# Reading side-chain changes in a minibinder for a DUF484 domain-containing protein

The target is a DUF484 domain-containing protein from Gammaproteobacteria.

Target sequence: MDSSQKKTELPSEEEVTRYLRNHPGFFLANEDLLVDLKLSHKTGKAVSLLERQVALLRERNMDMRNRLSKLLDNAQRNEQLFEQSKALILSLLEAKRADELSNTLCRHLVSDFEPVDYASLILFADPNKLGGSQLRVENPEQAREHIGGLLGSHKAVCGVLRPQELGFLFGKHADHIGSAAIMPIKPGNIDGVIAIASKDPEHFKSSMGTLFLDYIVEVVNRSLPKLMRSPFG

Starting binder sequence: SEILERAAEEVIASLPPGSPDAKSMAETLESARKRTDPERKEILLDAVIKDFLILLETGEASDSKLSEETKRVLKEKKDEFSNN

Backbone model:
Amino acid sequence: MDSSQKKTELPSEEEVTRYLRNHPGFFLANEDLLVDLKLSHKTGKAVSLLERQVALLRERNMDMRNRLSKLLDNAQRNEQLFEQSKALILSLLEAKRADELSNTLCRHLVSDFEPVDYASLILFADPNKLGGSQLRVENPEQAREHIGGLLGSHKAVCGVLRPQELGFLFGKHADHIGSAAIMPIKPGNIDGVIAIASKDPEHFKSSMGTLFLDYIVEVVNRSLPKLMRSPFG
Amino acid sequence: SEILERAAEEVIASLPPGSPDAKSMAETLESARKRTDPERKEILLDAVIKDFLILLETGEASDSKLSEETKRVLKEKKDEFSNN
């Protein structure tokens, strides 16, 4: 005996069912009743818990869709980066002079790789013994003085660099740089560096497509020595 | 700057039409024109000038028919690029 304290004549279940079937607008005409109704489940939980579960599942579905969309976006960016890197490598292989290779590299990095605002290729050797007019060659002692800490790892270094290091690597553009990536190179017996930078401090923070940069470094290390054997490139 | 952009346009126009060098430099000029960042635009225009200076050194290009404005830009940029 559940709940009812009043003894009134109530319609039978069959009568209520028949009435509701014959009055399809009943709940539209009695919206207050629809709002006030409490529906029990055999577990004792109200309909509000089922609505909460549906809302939670919808939220999870939306989150999973957003995460999938981000993964697909990343895959598309990686494909674009691969195609841009391939085009760059093919252009480097066509270079006939060391300064042409250097200019081609830096131009493509800035032009085709949207996050790259600045690029520099620097060889560490005697400038009087090695150089085309457009090839940047710095004395090894100057390189060690300004960026020696970056070169010691023999690995790519990413992040926010010191002003002295940025000034050496990028010259007049150093003040606008938020983040940079430095990749040591060793074409033949000559040490050097490829440096790229962005105004955005977050772009080269830690995680970048280092695989593509590794390929560029290997191409430069193999291509540049052949061009440096010529007195002009 | 507008002076640098005019110089880049002029040096490209002085090359044989349809040459690989002229085509590559023209693509770089177009990329530079699309940039809203003046500094990034200048870097790309500098790359065009560097390519032309390389061609001058090899004898593959000539500056004899260039305007005095463009010759001045080439000299200034050559000095700038040589200075670290």
């Amino acid at each position: 005996m559940d709940s009812s304290q009043k003894k009134t004549e109530l319609p039978s279940e069959e009568e209520v069912t028949r009435y509701l079937r014959n009055h399809p607008g009943f709940f539209l005409a009695n919206e207050d009743l629809l709002v006030d109704l409490k529906l029990s489940h055999k577990t004792g939980k109200a309909v509000s818990l089922l609505e909460r579960q549906v809302a939670l599942l919808r939220e999870r579905n939306m989150d999973m869709r957003n995460r999938l969309s981000k993964l697909l976006d990343n895959a598309q960016r990686n494909e674009q980066l691969f195609e841009q890197s391939k085009a760059l490598i093919l252009s480097l292989l066509e270079a006939k002079r060391a300064d042409e290779l250097s200019n081609t590299l830096c131009r493509h990095l800035v032009s085709d790789f949207e996050p790259v605002d600045y690029a520099s290729l620097i060889l560490f050797a005697d400038p009087n013994k090695l150089g085309g007019s457009q090839l940047r060659v710095e004395n090894p002692e100057q390189a060690r003085e300004h960026i020696g800490g970056l070169l010691g790892s023999h690995k790519a270094v990413c992040g926010v660099l010191r002003p002295q290091e940025l000034g050496f690597l990028f010259g007049k553009h150093a003040d606008h740089i938020g983040s940079a990536a430095i990749m040591p190179i060793k074409p033949g017996n000559i040490d050097g560096v490829i440096a790229i930078a962005s105004k955005d401090p977050e772009h080269f923070k830690s995680s970048m497509g280092t695989l593509f940069l590794d390929y560029i470094v290997e191409v430069v290390n193999r291509s540049l020595p052949k061009l440096m054997r010529s007195p002009f490139g | 700057s507008e002076i640098l952009e005019r110089a880049a346009e002029e040096v490209i126009a002085s090359l044989p039409p349809g040459s690989p060098d002229a085509k590559s430099m023209a693509e770089t000029l177009e990329s530079a024109r699309k940039r809203t960042d003046p500094e990034r635009k200048e870097i790309l225009l500098d790359a065009v000038i560097k390519d032309f200076l390389i061609l001058l050194e090899t004898g593959e290009a000539s500056d004899s028919k260039l305007s005095e404005e463009t010759k001045r830009v080439l000299k200034e940029k050559k000095d700038e690029f040589s200075n670290n």

Every structure and every change in binding described here is predicted, not measured.

## S64E

S64E is expected to leave binding about as it is. Neither serine nor glutamate at this binder loop position makes lasting contact with the target, so the added charge has no obvious partner. The starting sequence remains the baseline, the best design so far, on which the next replacement is made.

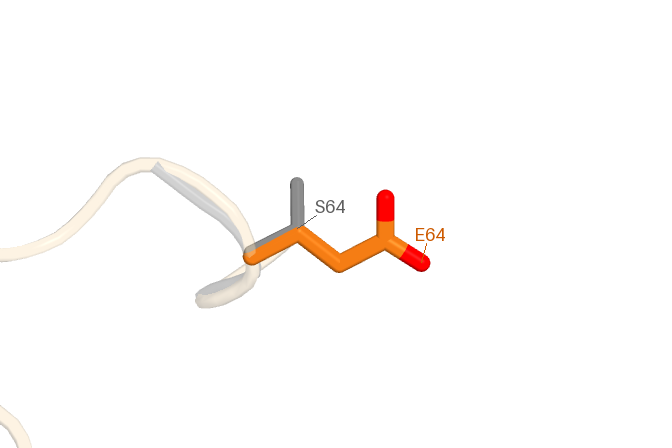
S64E, with no target residue near enough to draw; close-ups show the old side chain in gray, the new one in orange and target residues in blue. Dashes in these pictures mark polar contacts in a single prediction; only those that persist from model to model count as bonds in the text.

## E39Y+A47H+D51Y

These replacements produce far weaker predicted binding. In the binder's third helix, E39 pairs with target K199, A47 lies against target R107, and D51 forms a salt bridge with that arginine. The new design cannot be placed reliably on the target. Losing two acids while adding three rings may spoil both charge pairing and fit, but no single replacement can be blamed.

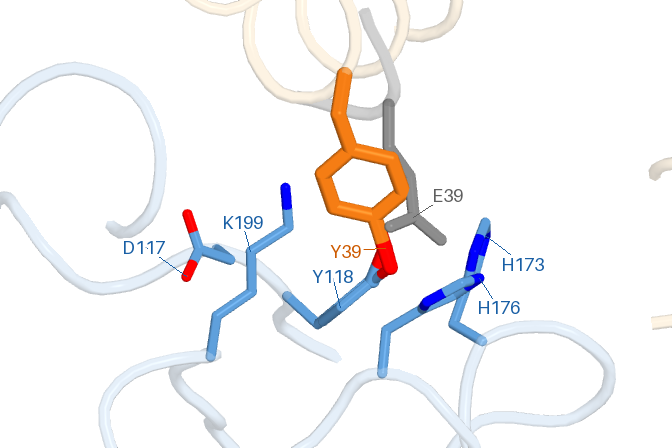
E39Y beside target D117, Y118, H173, H176 and K199.

## R40D

Per the model, R40D probably lowers affinity sharply. Binder R40, in helix 3, hydrogen-bonds to the target backbone at V110, F113, E114 and V116 and forms a salt bridge with target D117. No dependable complex emerges with aspartate, which cannot donate those bonds and would presumably repel D117.

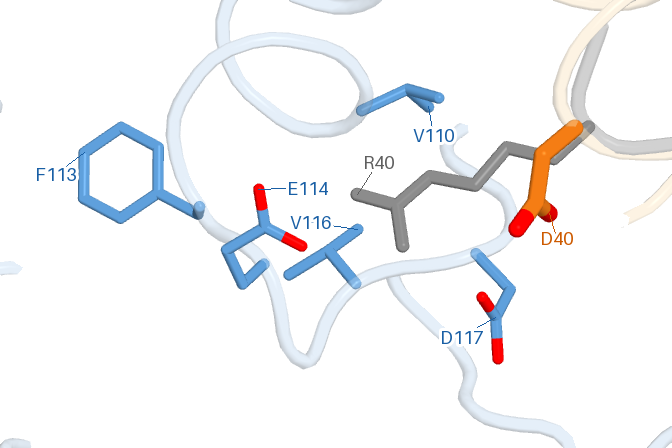
R40D laid onto the baseline's pose, with target V110, F113, E114, V116 and D117.

## R40K

With R40K in place, the binder is predicted to outperform the baseline. Lysine keeps the salt bridge to target D117, the packing against V110 and the backbone bond to V116, while giving up arginine's other contacts. Positive charge therefore seems more important than the wider hydrogen-bond network, although the contacts do not explain the gain. R40K is carried forward.

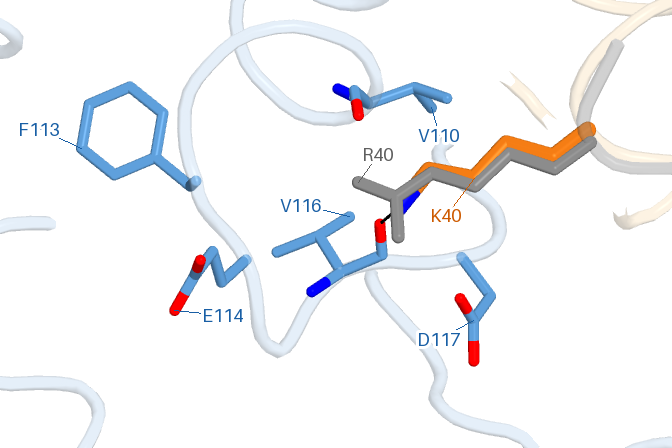
R40K among target V110, F113, E114, V116 and D117.

## A47K

A47K is expected to weaken binding greatly. Binder A47 rests against target R107 while its backbone hydrogen-bonds to target N103, so the chains approach closely here. The lysine design has no trustworthy placement; a long, positive side chain plausibly meets both crowding and repulsion from the arginine.

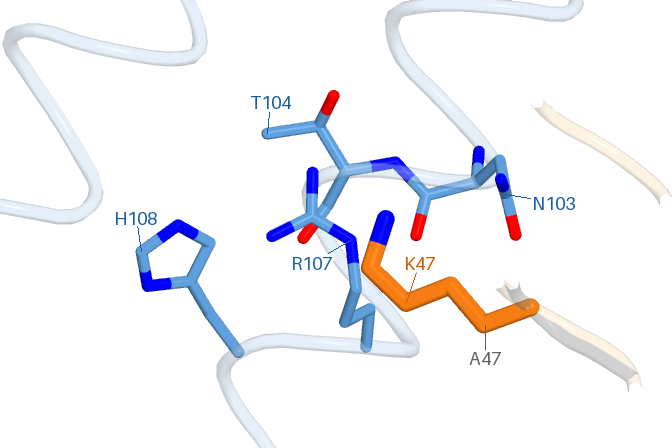
A47K laid onto the baseline's pose, near target N103, T104, R107 and H108.

## F81W

What F81W produces is weaker predicted binding. Phenylalanine in the binder's fourth helix sits against target Q134, whereas tryptophan only grazes S133 and Q134. The larger ring seems to fit less well, and new packing between binder K40 and target D117 does not compensate.

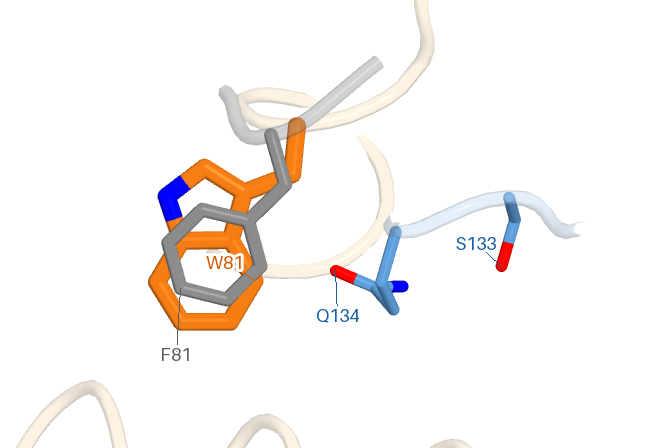
F81W beside target S133 and Q134.

## E39I

In the model, E39I probably lowers affinity. Isoleucine preserves the glutamate's packing against target Y118 and H176 but loses the hydrogen bond to Y118 and the salt bridge to K199. This suggests that covering the patch is only part of the job, and that its polar groups also need a partner.

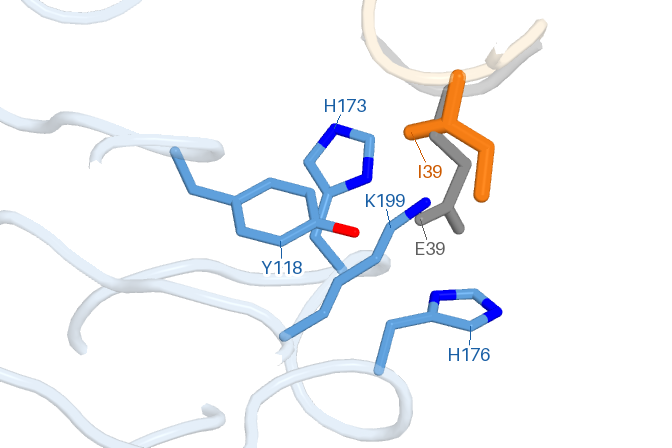
E39I with target Y118, H173, H176 and K199.

## R35L

Carrying R35L, the binder is predicted to fall short of the baseline. R35 reaches from a binder loop to hydrogen-bond with the backbone of target S111. Leucine is shorter, has no side-chain donor and makes no persistent contact, which likely accounts for the loss.

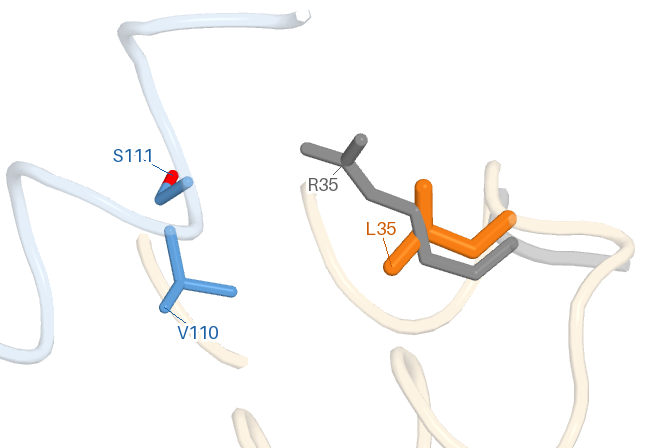
R35L near target V110 and S111.

## E57Y

E57Y is expected to weaken binding substantially. Binder E57, late in helix 3, forms a salt bridge with target R97 and a hydrogen bond with S133, despite the target's negative D99 nearby. Tyrosine merely leans on R97. The lost polar contacts, the bulky ring or both may be responsible.

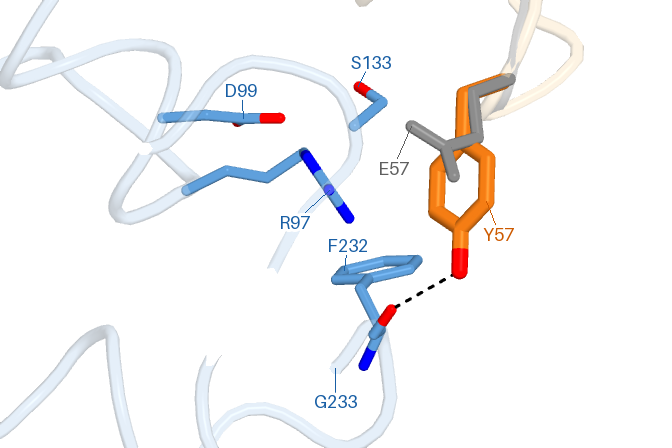
E57Y with target residues including R97, D99 and S133.

## E39D

E39D yields tighter computed binding. Aspartate keeps the hydrogen bond to target Y118 and the salt bridge to K199, gains a hydrogen bond to H176, and now nestles against H173 and K199. Being one carbon shorter apparently seats the same charge better among these target residues. E39D joins R40K in the baseline.

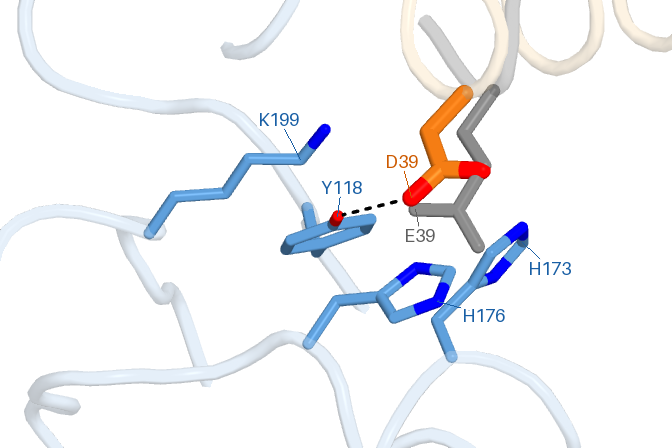
E39D among target Y118, H173, H176 and K199.

## D39Y+K40H+K50A

Per the model, this combination probably lowers affinity severely. It removes the binder charges that pair with target K199 and D117, and trims away the lysine in helix 3 that lies against target N103. No convincing bound arrangement results. The lost salt bridges are plausible causes, but the three effects cannot be separated.

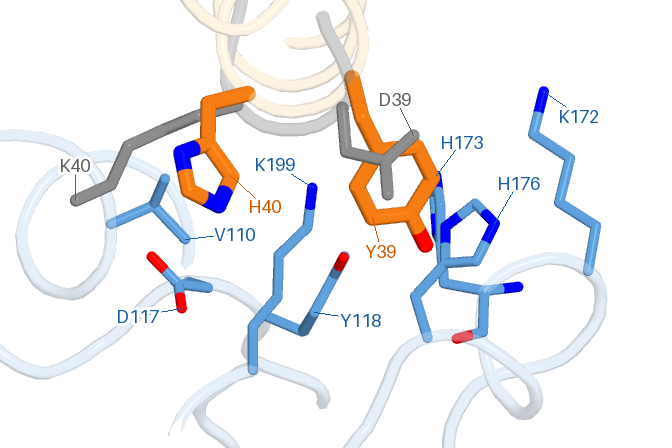
K40H and D39Y laid onto the baseline's pose, with target residues including V110, D117, Y118 and K199.

## I43V+K50R+E80T

With these replacements, the binder is predicted to fall far below the baseline. Binder I43 ordinarily contacts target V110, Y118 and H173, binder K50 meets target N103, and binder E80, in helix 4, pairs with target K172. The new complex is too uncertain to reveal which change matters. Two look conservative, yet valine shortens a hydrophobic contact and arginine needs more room than lysine.

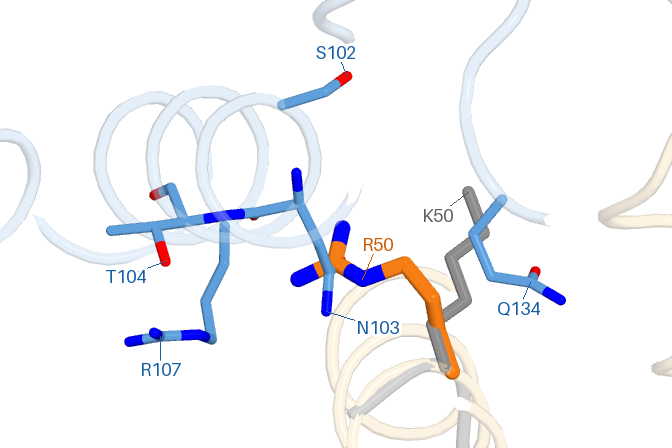
K50R laid onto the baseline's pose, with target residues including N103, R107 and Q134.

## D39N

D39N is expected to weaken binding greatly. Asparagine only brushes target Y118 and H176, losing both hydrogen bonds and the salt bridge to K199. A new bond from binder K40 to the backbone of target V110 does not rescue it. Because asparagine is nearly aspartate's size but neutral, the comparison points strongly to charge.

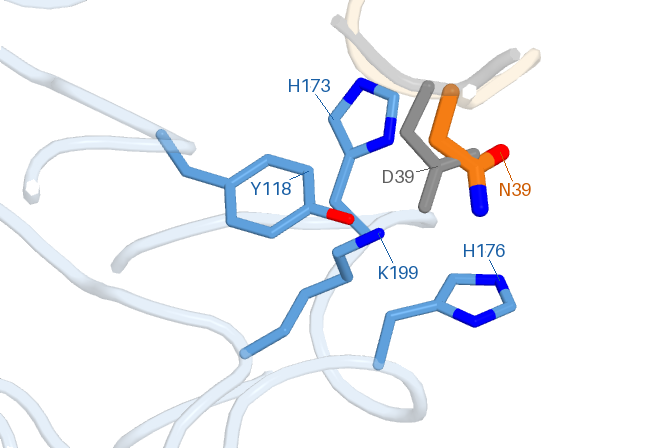
D39N with target Y118, H173, H176 and K199.

## A47Q

What A47Q produces is much weaker predicted binding. Alanine's close approach to target N103 and R107 gives way to a complex that cannot be modelled with confidence. Since neutral glutamine fares badly just as lysine does, limited space is a simpler explanation than charge alone.

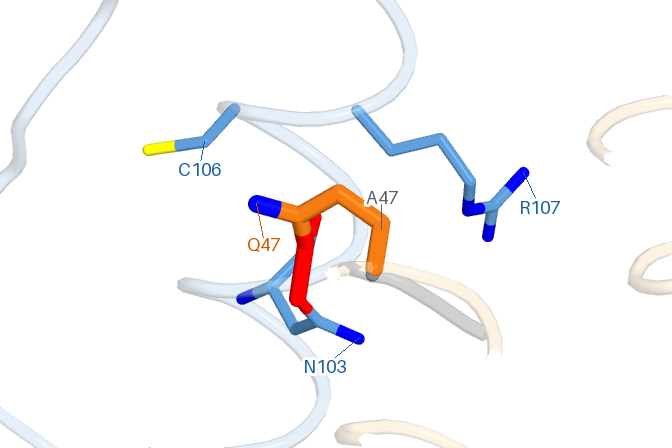
A47Q beside target N103, C106 and R107.

## D51H+L53F+E57K

According to the model, this trio in helix 3 probably leaves affinity about the same. Binder H51 loses aspartate's bonds to target N103 and R107, while binder F53 touches target Q134 as leucine does. Binder K57 lies against the like-charged target R97, without the former salt bridge or the bond to target S133. Target Q134 also trades contact with binder I54 for binder K50.

The contacts do not explain this tolerance: either the two acids are dispensable or other changes offset their loss. The baseline is unchanged.

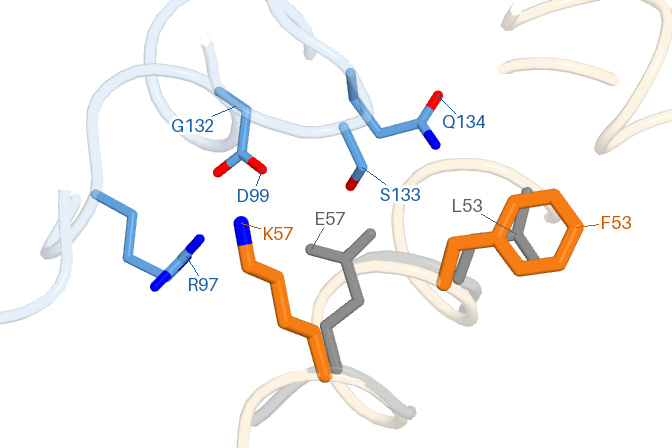
E57K and L53F with target R97, D99, G132, S133 and Q134.

## E42L

With E42L in place, the binder is predicted to trail the baseline by a wide margin. Binder E42, in helix 3, forms a salt bridge with target K172, which leucine scarcely reaches. Binder D39 also loses its packing against target H173, so the charge pair may help position its neighbours.

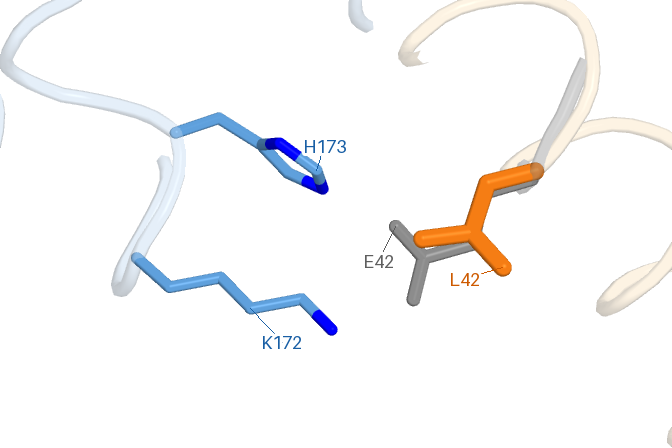
E42L beside target K172 and H173.

## S31N+L45M+E57D

Together, these replacements are expected to improve binding. In binder helix 2, N31 exchanges serine's hydrogen bond to target S111 for glancing contact with S111 and D112. Binder position 45, in helix 3, has no stable target contact before or after. Binder D57 keeps the salt bridge to target R97 but loses the bond to S133. Nothing here clearly explains the gain or singles out one replacement, and all three are carried forward.

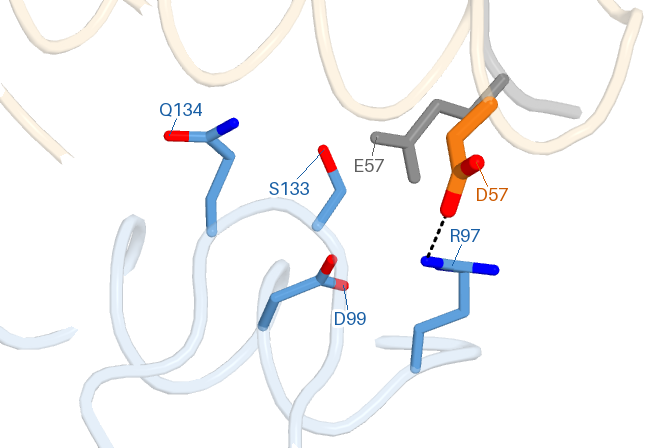
E57D with target R97, D99, S133 and Q134.

## I43N

I43N gives far weaker computed binding. Isoleucine fits against target V110, Y118 and H173; asparagine retains only Y118 and adds a hydrogen bond to the backbone of target D117. Binder K40 gains bonds to the target backbone too, but both it and binder D39 lose some packing. Extra hydrogen bonds seem a poor exchange for this hydrophobic contact.

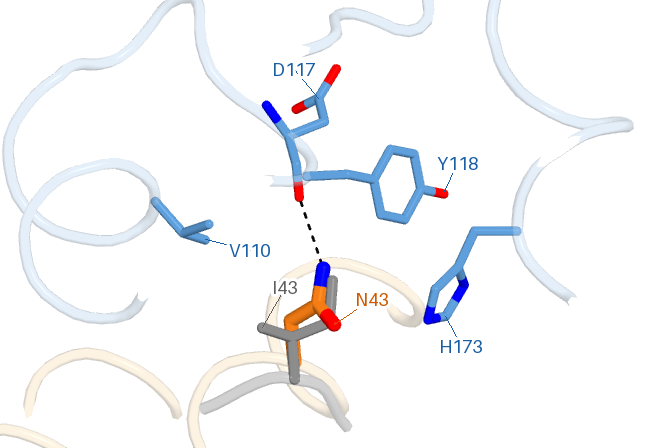
I43N among target V110, D117, Y118 and H173.

## The resulting binder and what the target favors

The best design carries S31N+E39D+R40K+L45M+E57D. It is predicted to bind far better than the starting binder, with a confidently modelled interface.

Final binder sequence: SEILERAAEEVIASLPPGSPDAKSMAETLENARKRTDPDKKEILMDAVIKDFLILLDTGEASDSKLSEETKRVLKEKKDEFSNN

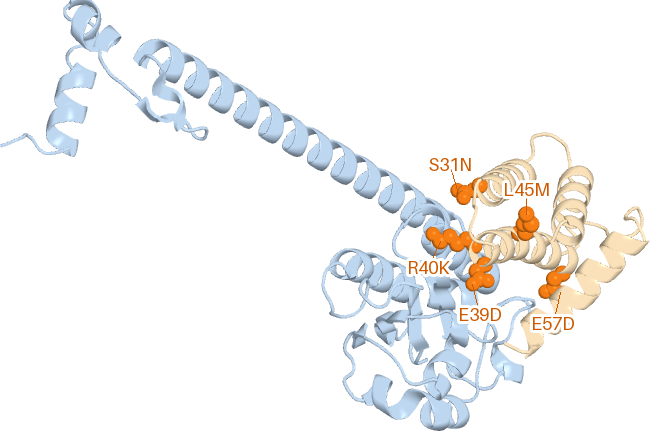
The whole final complex, with the target in pale blue, the binder in pale orange and side chains that differ from the start as orange spheres.

The predictions favor an interface built on the binder's third helix, with matched charges around a hydrophobic contact. Binder position 39 does best as aspartate, facing target Y118, H176 and K199, and position 40 as lysine, facing target D117. They also favor an acid at binder position 42 for target K172, isoleucine at 43 against target V110, Y118 and H173, and a small alanine at 47 beside target N103 and R107.

Farther out, the models prefer keeping binder R35 and F81. An acid at binder position 57 suits target R97, though it may not be essential. The changes to avoid on the binder are removing the charge at 39 or 42, reversing it at 40, making 43 polar, enlarging 47 or 81, and placing tyrosine at 57.